# Variants of a minibinder against a Cytophagales vitamin K epoxide reductase domain-containing protein

The starting design was a 69-residue minibinder that laid two helices against a largely helical, hydrophobic face of its target, a vitamin K epoxide reductase domain-containing protein from Cytophagales. All structures and effects on binding described here were computed rather than measured.

Target sequence: MKQERTAIDKIREDTSEVVRYRREIAALATLGLIDFSLISLFQLGYIRKLPDVPGRVFDTQQVNSSKEAVLFGLPDGVVSLGAYTATIGLAAAATRFKRPSQVLDVAMGAVLLGQAAGAAQYLFNMAAVQKKACIYCIAGAAINFAALKPLRRLLKRRD

Starting design: SPVTEDRITIKALEISLFIEFLNIKKKGPSKLAYFFIIIQIIILYFAVQQLEDDADDDAADEEKKKKKN

Computed backbone of the complex, before any changes:
Amino acid sequence: MKQERTAIDKIREDTSEVVRYRREIAALATLGLIDFSLISLFQLGYIRKLPDVPGRVFDTQQVNSSKEAVLFGLPDGVVSLGAYTATIGLAAAATRFKRPSQVLDVAMGAVLLGQAAGAAQYLFNMAAVQKKACIYCIAGAAINFAALKPLRRLLKRRD
Amino acid sequence: SPVTEDRITIKALEISLFIEFLNIKKKGPSKLAYFFIIIQIIILYFAVQQLEDDADDDAADEEKKKKKN
Repeated sequence: MKQERTAIDKIREDTSEVVRYRREIAALATLGLIDFSLISLFQLGYIRKLPDVPGRVFDTQQVNSSKEAVLFGLPDGVVSLGAYTATIGLAAAATRFKRPSQVLDVAMGAVLLGQAAGAAQYLFNMAAVQKKACIYCIAGAAINFAALKPLRRLLKRRD
Repeated sequence: SPVTEDRITIKALEISLFIEFLNIKKKGPSKLAYFFIIIQIIILYFAVQQLEDDADDDAADEEKKKKKN
């Protein structure tokens, strides 16, 4: 009986936290769009050269022109743009449409897990097959792994 | 989130859609490429609607919360 917070106050706090985590994920996906827009322009031939970090390990152009940089018959940068767009769209839809928001959050989680798995794969390919590093791909991997923290917190708030 | 972040998101989505059109122009049409473009147009539309609603609602709904009691 001595509870000063109502059940309604707790529900409102949980909803606010969920929206905040979705905004964090959308911000990370926006950074991913910017990063992979550059990669995609190179892969499509509209940019001849990507700025690169000096060093013999770094060869962004070799990494992104390799056989391993193709996914489903498309440049993996273009596929990644689609994945980041889907993440942003699902986050926005989950915030706008209250009734199906749990399904949309789970769908966004699946996209993010797929992107994290893809990031692990292209990091492995850089290390083991190409033996060169791409700073844009490393940044993208960092973005994808960083999104898993707010995703975990979001999903715990929804059970 | 600041309004500036929301505008950056919309700009990034516009650039991404433009690049998907460039993919079609360079590699030619395919069922998968059209699917990506249609989905990205739909998502851009909803993202613009959501971000516009958030900007308007931030100003109005927070004041309505005090009124609603």

On the binder's first helix, Ala12, Leu13 and Ile19 met a target surface that included Leu33, Leu41, Leu81 and Ile88. The second helix ran past target Thr85 and Gly89, and its Asp53 and Asp54 formed salt bridges with target Arg96 and Arg23, respectively. Each variant was compared with the working design, meaning the best one up to that point.

## A12Y

Introducing A12Y was predicted to lower binding sharply. Ala12, on the binder's first helix, had rested against target Leu33, and the variant could not be placed reliably. The tyrosine ring probably needed more room than this site offered.

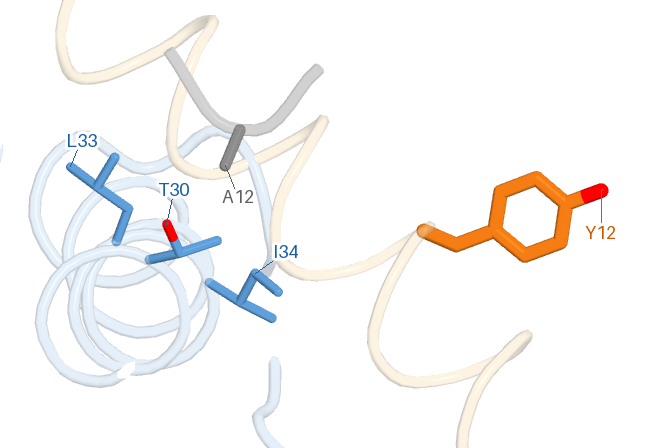
A12Y overlaid on the earlier pose, with the old side chain in gray, the new one in orange and target Thr30, Leu33 and Ile34 in blue. Here and below, any dashes link polar atoms that lie close in one sampled model; only those that persist from model to model count as bonds in the text.

## S1E and N23I

For this binder, S1E with N23I hindered predicted binding. The binder's N-terminal Ser1 had grazed target Arg23, while Asn23 on its first helix had lain against target Leu44 and Val78. No dependable pose emerged, and neither replacement could be blamed individually.

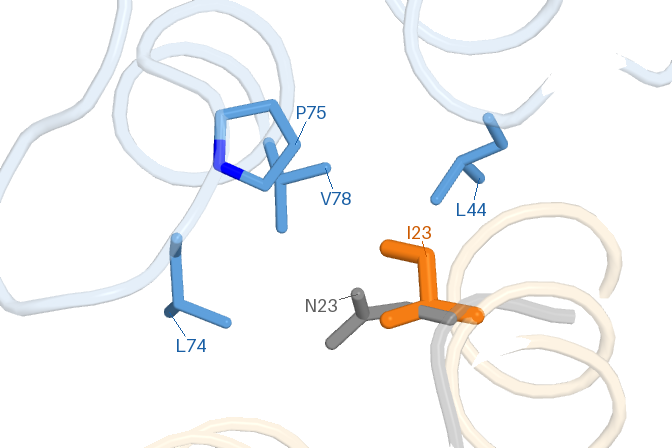
N23I beside target Leu44, Leu74, Pro75 and Val78.

## L22F

With L22F, binding was expected to decrease relative to the working design. Leu22 on the binder's first helix had touched Tyr46 in a target loop. Two aromatic rings can pair well, but the variant's placement was too uncertain to show how these fitted.

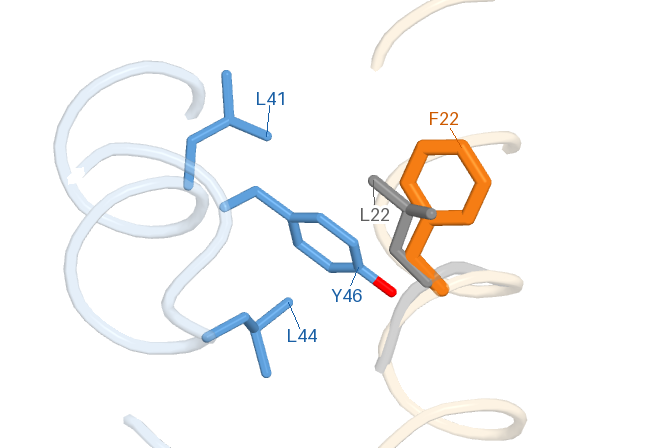
L22F near target Leu41, Leu44 and Tyr46.

## I43A

Given I43A, the expected binding was greatly improved, and this variant became the working design. Ile43 on the binder's second helix had pressed against target Thr85 and Gly89, which alanine only brushed. Elsewhere, binder Leu32 gained contact with target Phe72, and binder Phe36 and Ile39 reached target Gly82. The smaller side chain may have let the whole helix settle closer.

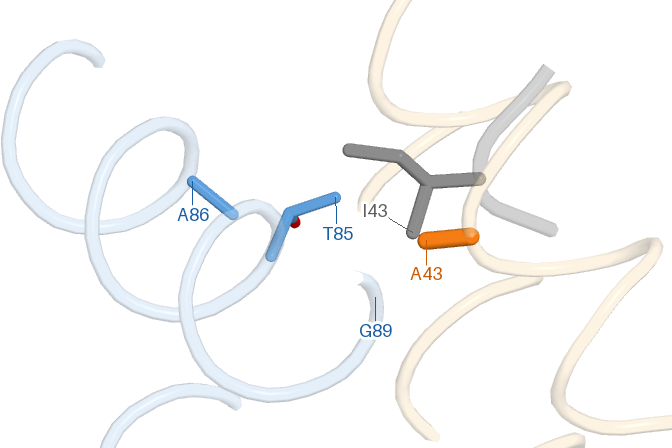
I43A facing target Thr85, Ala86 and Gly89.

## A12V and S16Y

The predicted affinity of the variant with A12V and S16Y came out far behind that of the working design. On the binder's first helix, Ala12 had met target Leu33, and Ser16 had lightly touched target Leu33, Leu81 and Thr85. The variant had no trustworthy pose. Crowding was a plausible cause, from either enlarged side chain or both.

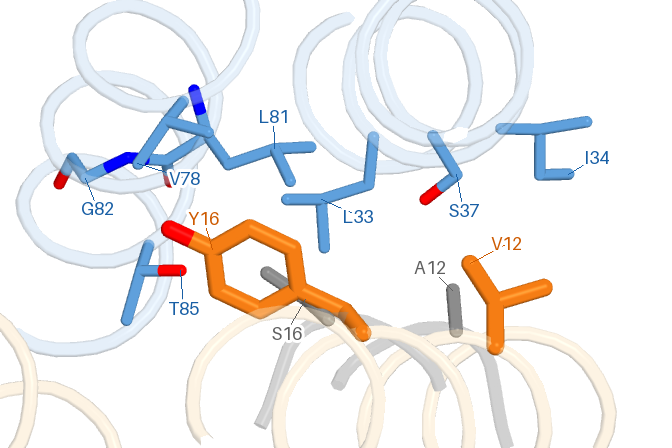
S16Y and A12V overlaid on the earlier pose, near target Leu33, Ile34, Leu81 and Thr85.

## S16F and K26Y

In this binder, S16F with K26Y greatly reduced modelled binding. Binder Phe16 lay against target Leu33, Leu81, Gly82 and Thr85, and Tyr26 kept the lysine's contact with target Leu44. However, binder Asn23 lost target Val78, and binder Lys27 lost target Leu44 and Pro75. The added bulk may have displaced the end of the first helix.

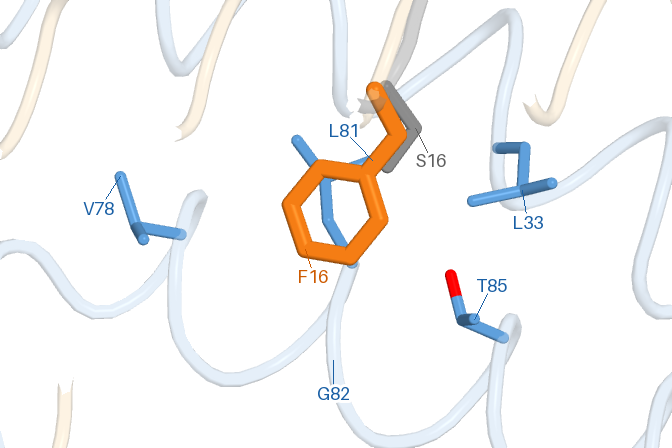
S16F among target Leu33, Val78, Leu81, Gly82 and Thr85.

## E5F

Introducing E5F lowered predicted binding. Glu5, early in the binder's first helix, had formed a salt bridge with target Arg23, whereas phenylalanine leaned on target Ala27 and Thr30. Binder Pro2 also lost its backbone hydrogen bond to that arginine. The new packing, including binder Ala43 against target Thr85, apparently did not repay the lost polar interactions.

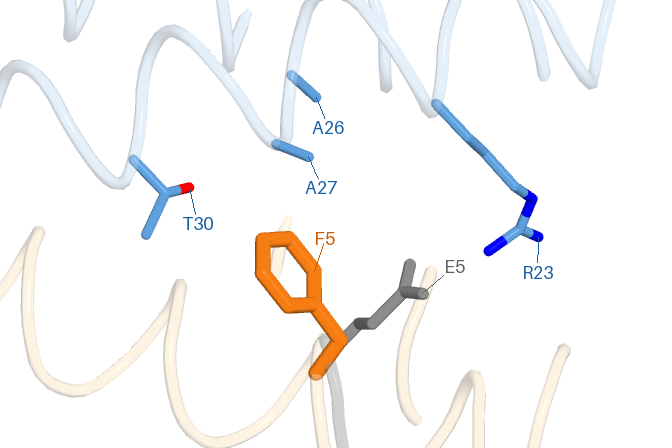
E5F with target Arg23, Ala26, Ala27 and Thr30.

## D6E and Q40S

Together, D6E and Q40S severely hindered computed binding. Binder Asp6 had paired with target Arg23, and Gln40 on the second helix had both touched and hydrogen-bonded to target Thr85. Glutamate kept the charge, while serine may have been too short for the hydrogen bond, but with two changes and no reliable pose the cause stayed open.

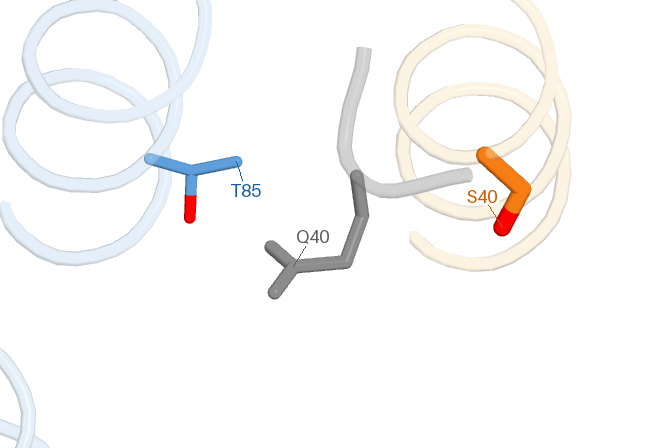
Q40S overlaid on the earlier pose, beside target Thr85.

## I39H

With I39H, binding was expected to fall far below that of the working design. Ile39 on the binder's second helix had covered target Gly82. The variant could not be positioned with confidence, perhaps because a polar ring suited this close approach to the target backbone poorly.

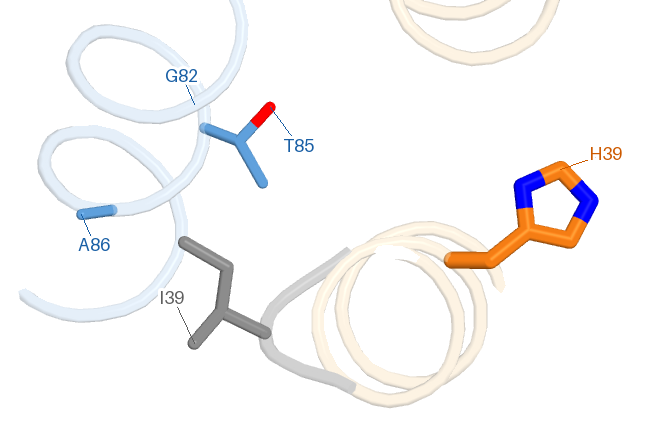
I39H overlaid on the earlier pose, near target Gly82, Thr85 and Ala86.

## E20H and F36L

Given E20H and F36L, the expected binding was improved, and both replacements entered the working design. Glu20 on the binder's first helix had only skimmed target Val78, Leu81 and Gly82, whereas histidine settled against Val78. On the second helix, Phe36 had contacted target Leu74, Val79 and Gly82, while leucine just grazed Leu74, Val78 and Gly82.

Binder Ala43 gained packing against target Thr85, although binder Lys27 and Ile39 lost target Pro75 and Gly82, respectively. Removing a charge from a nonpolar patch may have helped, as may trimming bulk, but neither replacement was tested alone.

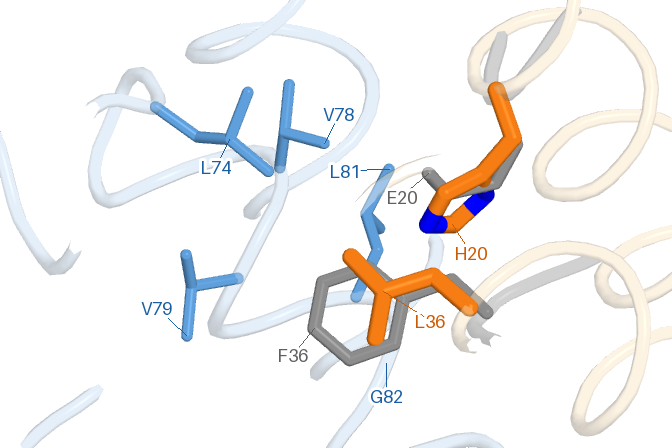
F36L and E20H around target Leu74, Val78, Val79, Leu81 and Gly82.

## A33L and A47R

The modelled affinity of the variant with A33L and A47R trailed the working design by a wide margin. Both sites lay on the binder's second helix, where position 33 made no lasting target contact before or after. Ala47 had brushed target Ala92, and arginine there put a positive charge near target Arg23, suggesting repulsion. Binder Lys27 regained target Pro75, while binder Asn23 lost target Val78.

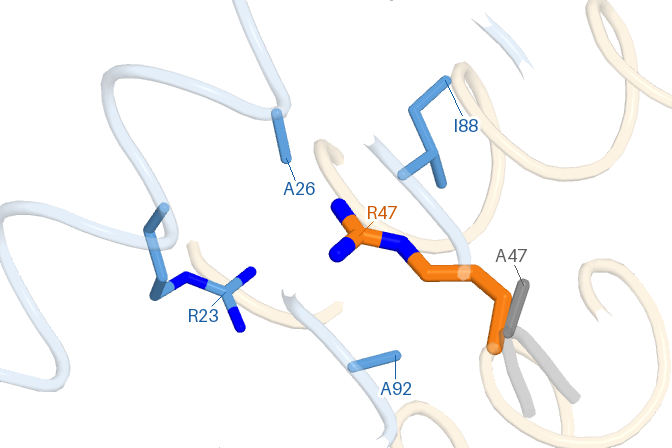
A47R near target Arg23, Ala26, Ile88 and Ala92.

## K68N

In this binder, K68N did not appreciably alter predicted binding, and it was not kept. Neither lysine nor asparagine at this site in the binder's C-terminal tail engaged the target consistently.

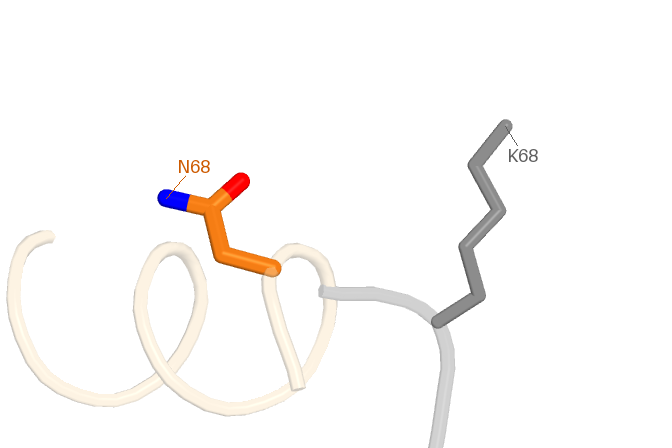
K68N with the earlier binder overlaid on the new pose and no target residue near enough to draw.

## D54G

Introducing D54G was predicted to lower binding. Asp54 on the binder's second helix had formed a salt bridge with target Arg23, and glycine offered no stable contact in its place. The lost charge pair was the likely cause, though glycine can also loosen a helix.

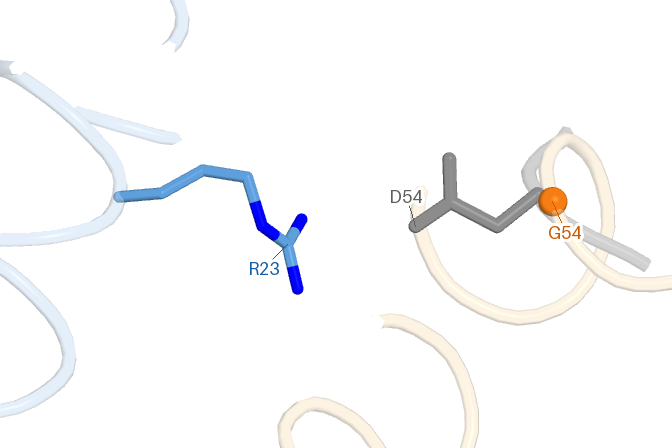
D54G beside target Arg23.

## A43L

For this binder, A43L strongly hindered modelled binding. Binder Ala43 had touched target Thr85, and leucine also reached target Ala86 and Gly89. On either side, however, binder Ile39 lost target Ala86 and binder Phe46 lost target Arg96. Like the original isoleucine, leucine probably propped the helices apart.

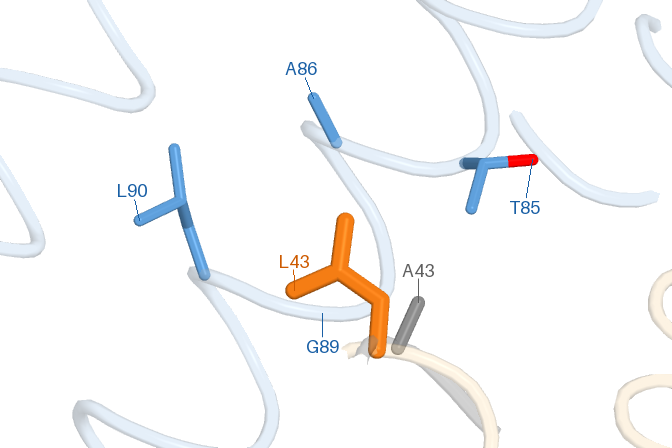
A43L facing target Thr85, Ala86, Gly89 and Leu90.

## P2D and L13I

With P2D and L13I, binding was expected to stay about level with the working design, which was retained. On the binder's first helix, Asp2 kept proline's backbone hydrogen bond to target Arg23 and added packing and a salt bridge. Ile13 held target Thr85 and Ile88 but gave up leucine's contact with target Leu33.

Binder Ser16 gained contact with target Leu81, and binder His20 hydrogen-bonded to the backbone of target Val78, while binder Gln40 lost its hydrogen bond to target Thr85. The gains and losses may have cancelled.

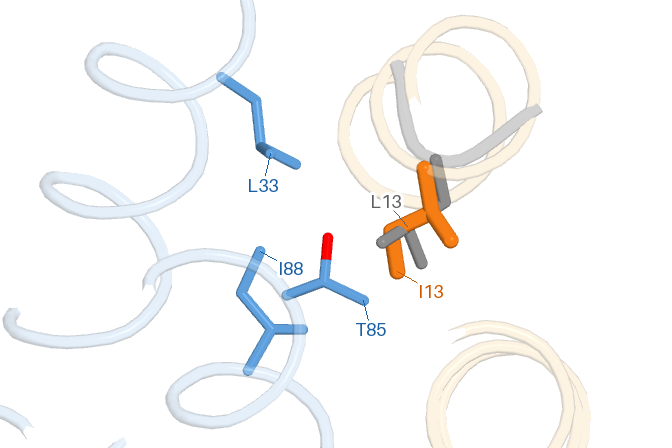
L13I with target Leu33, Thr85 and Ile88.

## S16N and A47L

Given S16N and A47L, the expected binding was greatly diminished. Both original binder residues had made only glancing contacts. Asn16 now pressed on target Leu33 and Leu81 and hydrogen-bonded to Thr85, while binder Leu47 met target Ile88. Binder Ile39 shifted from target Ala86 to Gly82, and binder Lys26 and Leu32 lost target Tyr46 and Phe72, respectively. Local gains again seemed to come at the expense of the wider fit.

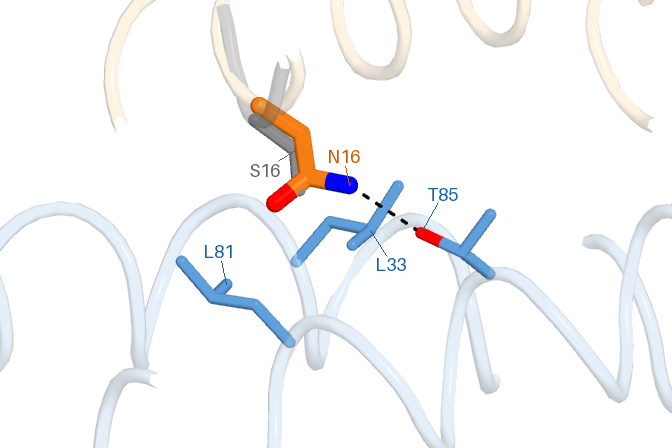
S16N beside target Leu33, Leu81 and Thr85.

## Q50Y

The predicted affinity of the Q50Y variant came out far behind that of the working design. Tyrosine on the binder's second helix kept glutamine's contact with target Ala92. However, binder Phe46 and Gln49 lost their packing against target Arg96, and binder Pro2 lost its hydrogen bond to target Arg23. The ring may have disturbed the fit around both arginines.

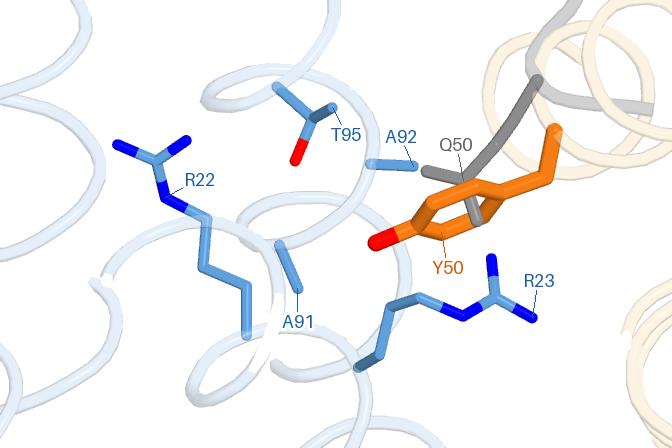
Q50Y among target Arg22, Arg23, Ala91, Ala92 and Thr95.

## L32V

In this binder, L32V left computed binding essentially unaltered and was not carried forward. Valine, early in the binder's second helix, touched the same target loop residues as leucine, Phe72 and Leu74, so either side chain appeared sufficient.

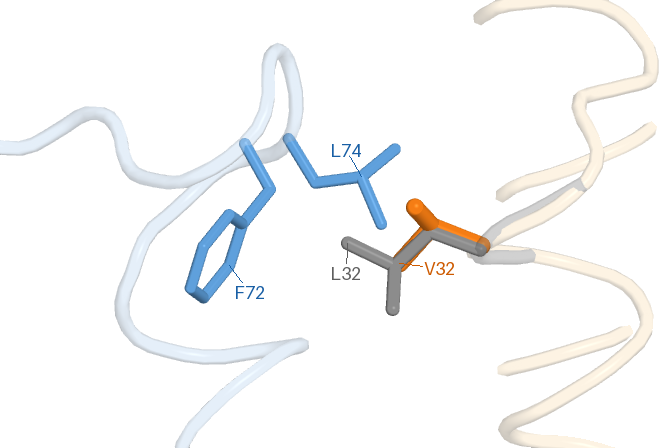
L32V against target Phe72 and Leu74.

## The design with E20H, F36L and I43A

The best design overall carried E20H, F36L and I43A. Its predicted binding was far better than that of the starting design, and its interface was modelled with confidence.

Final design: SPVTEDRITIKALEISLFIHFLNIKKKGPSKLAYFLIIIQIIALYFAVQQLEDDADDDAADEEKKKKKN

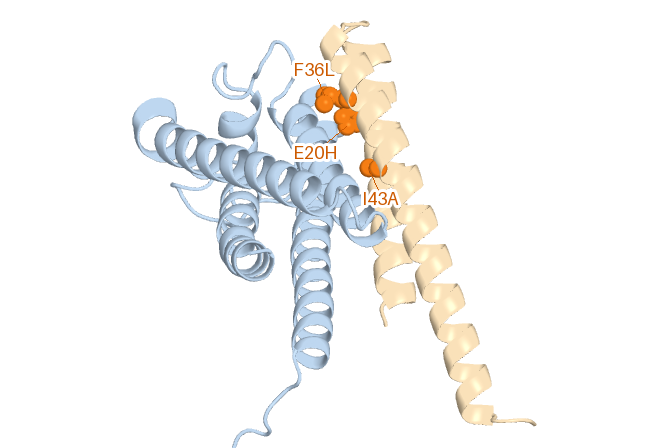
The whole final complex, with the target in pale blue, the binder in pale orange and the side chains from E20H, F36L and I43A as orange spheres.

## What the target wanted from a binder

The predictions favored close hydrophobic packing, carried by binder Leu13, Ile19, Leu22, Ile39 and Phe46, with leucine or valine at position 32. Alanine was clearly preferred at position 43, opposite target Thr85 and Gly89, and histidine at 20 with leucine at 36 was favored as a pair. Small side chains also fared best at 12, 16 and 47, although the last two were only changed alongside other positions.

The favored design also had polar anchors. Binder Thr9 and Gln40 hydrogen-bonded to target Thr30 and Thr85, respectively. The binder's acidic Glu5, Asp6 and Asp54 paired with target Arg23, and its Gln49 and Asp53 held target Arg96.

The predictions argued against removing acids or adding positive charge near target Arg23, against histidine at binder position 39, and against the aromatic rings tried at 12, 16, 22 and 50. Above all, they disfavored bulk that added contacts at one site while costing them elsewhere along the helices.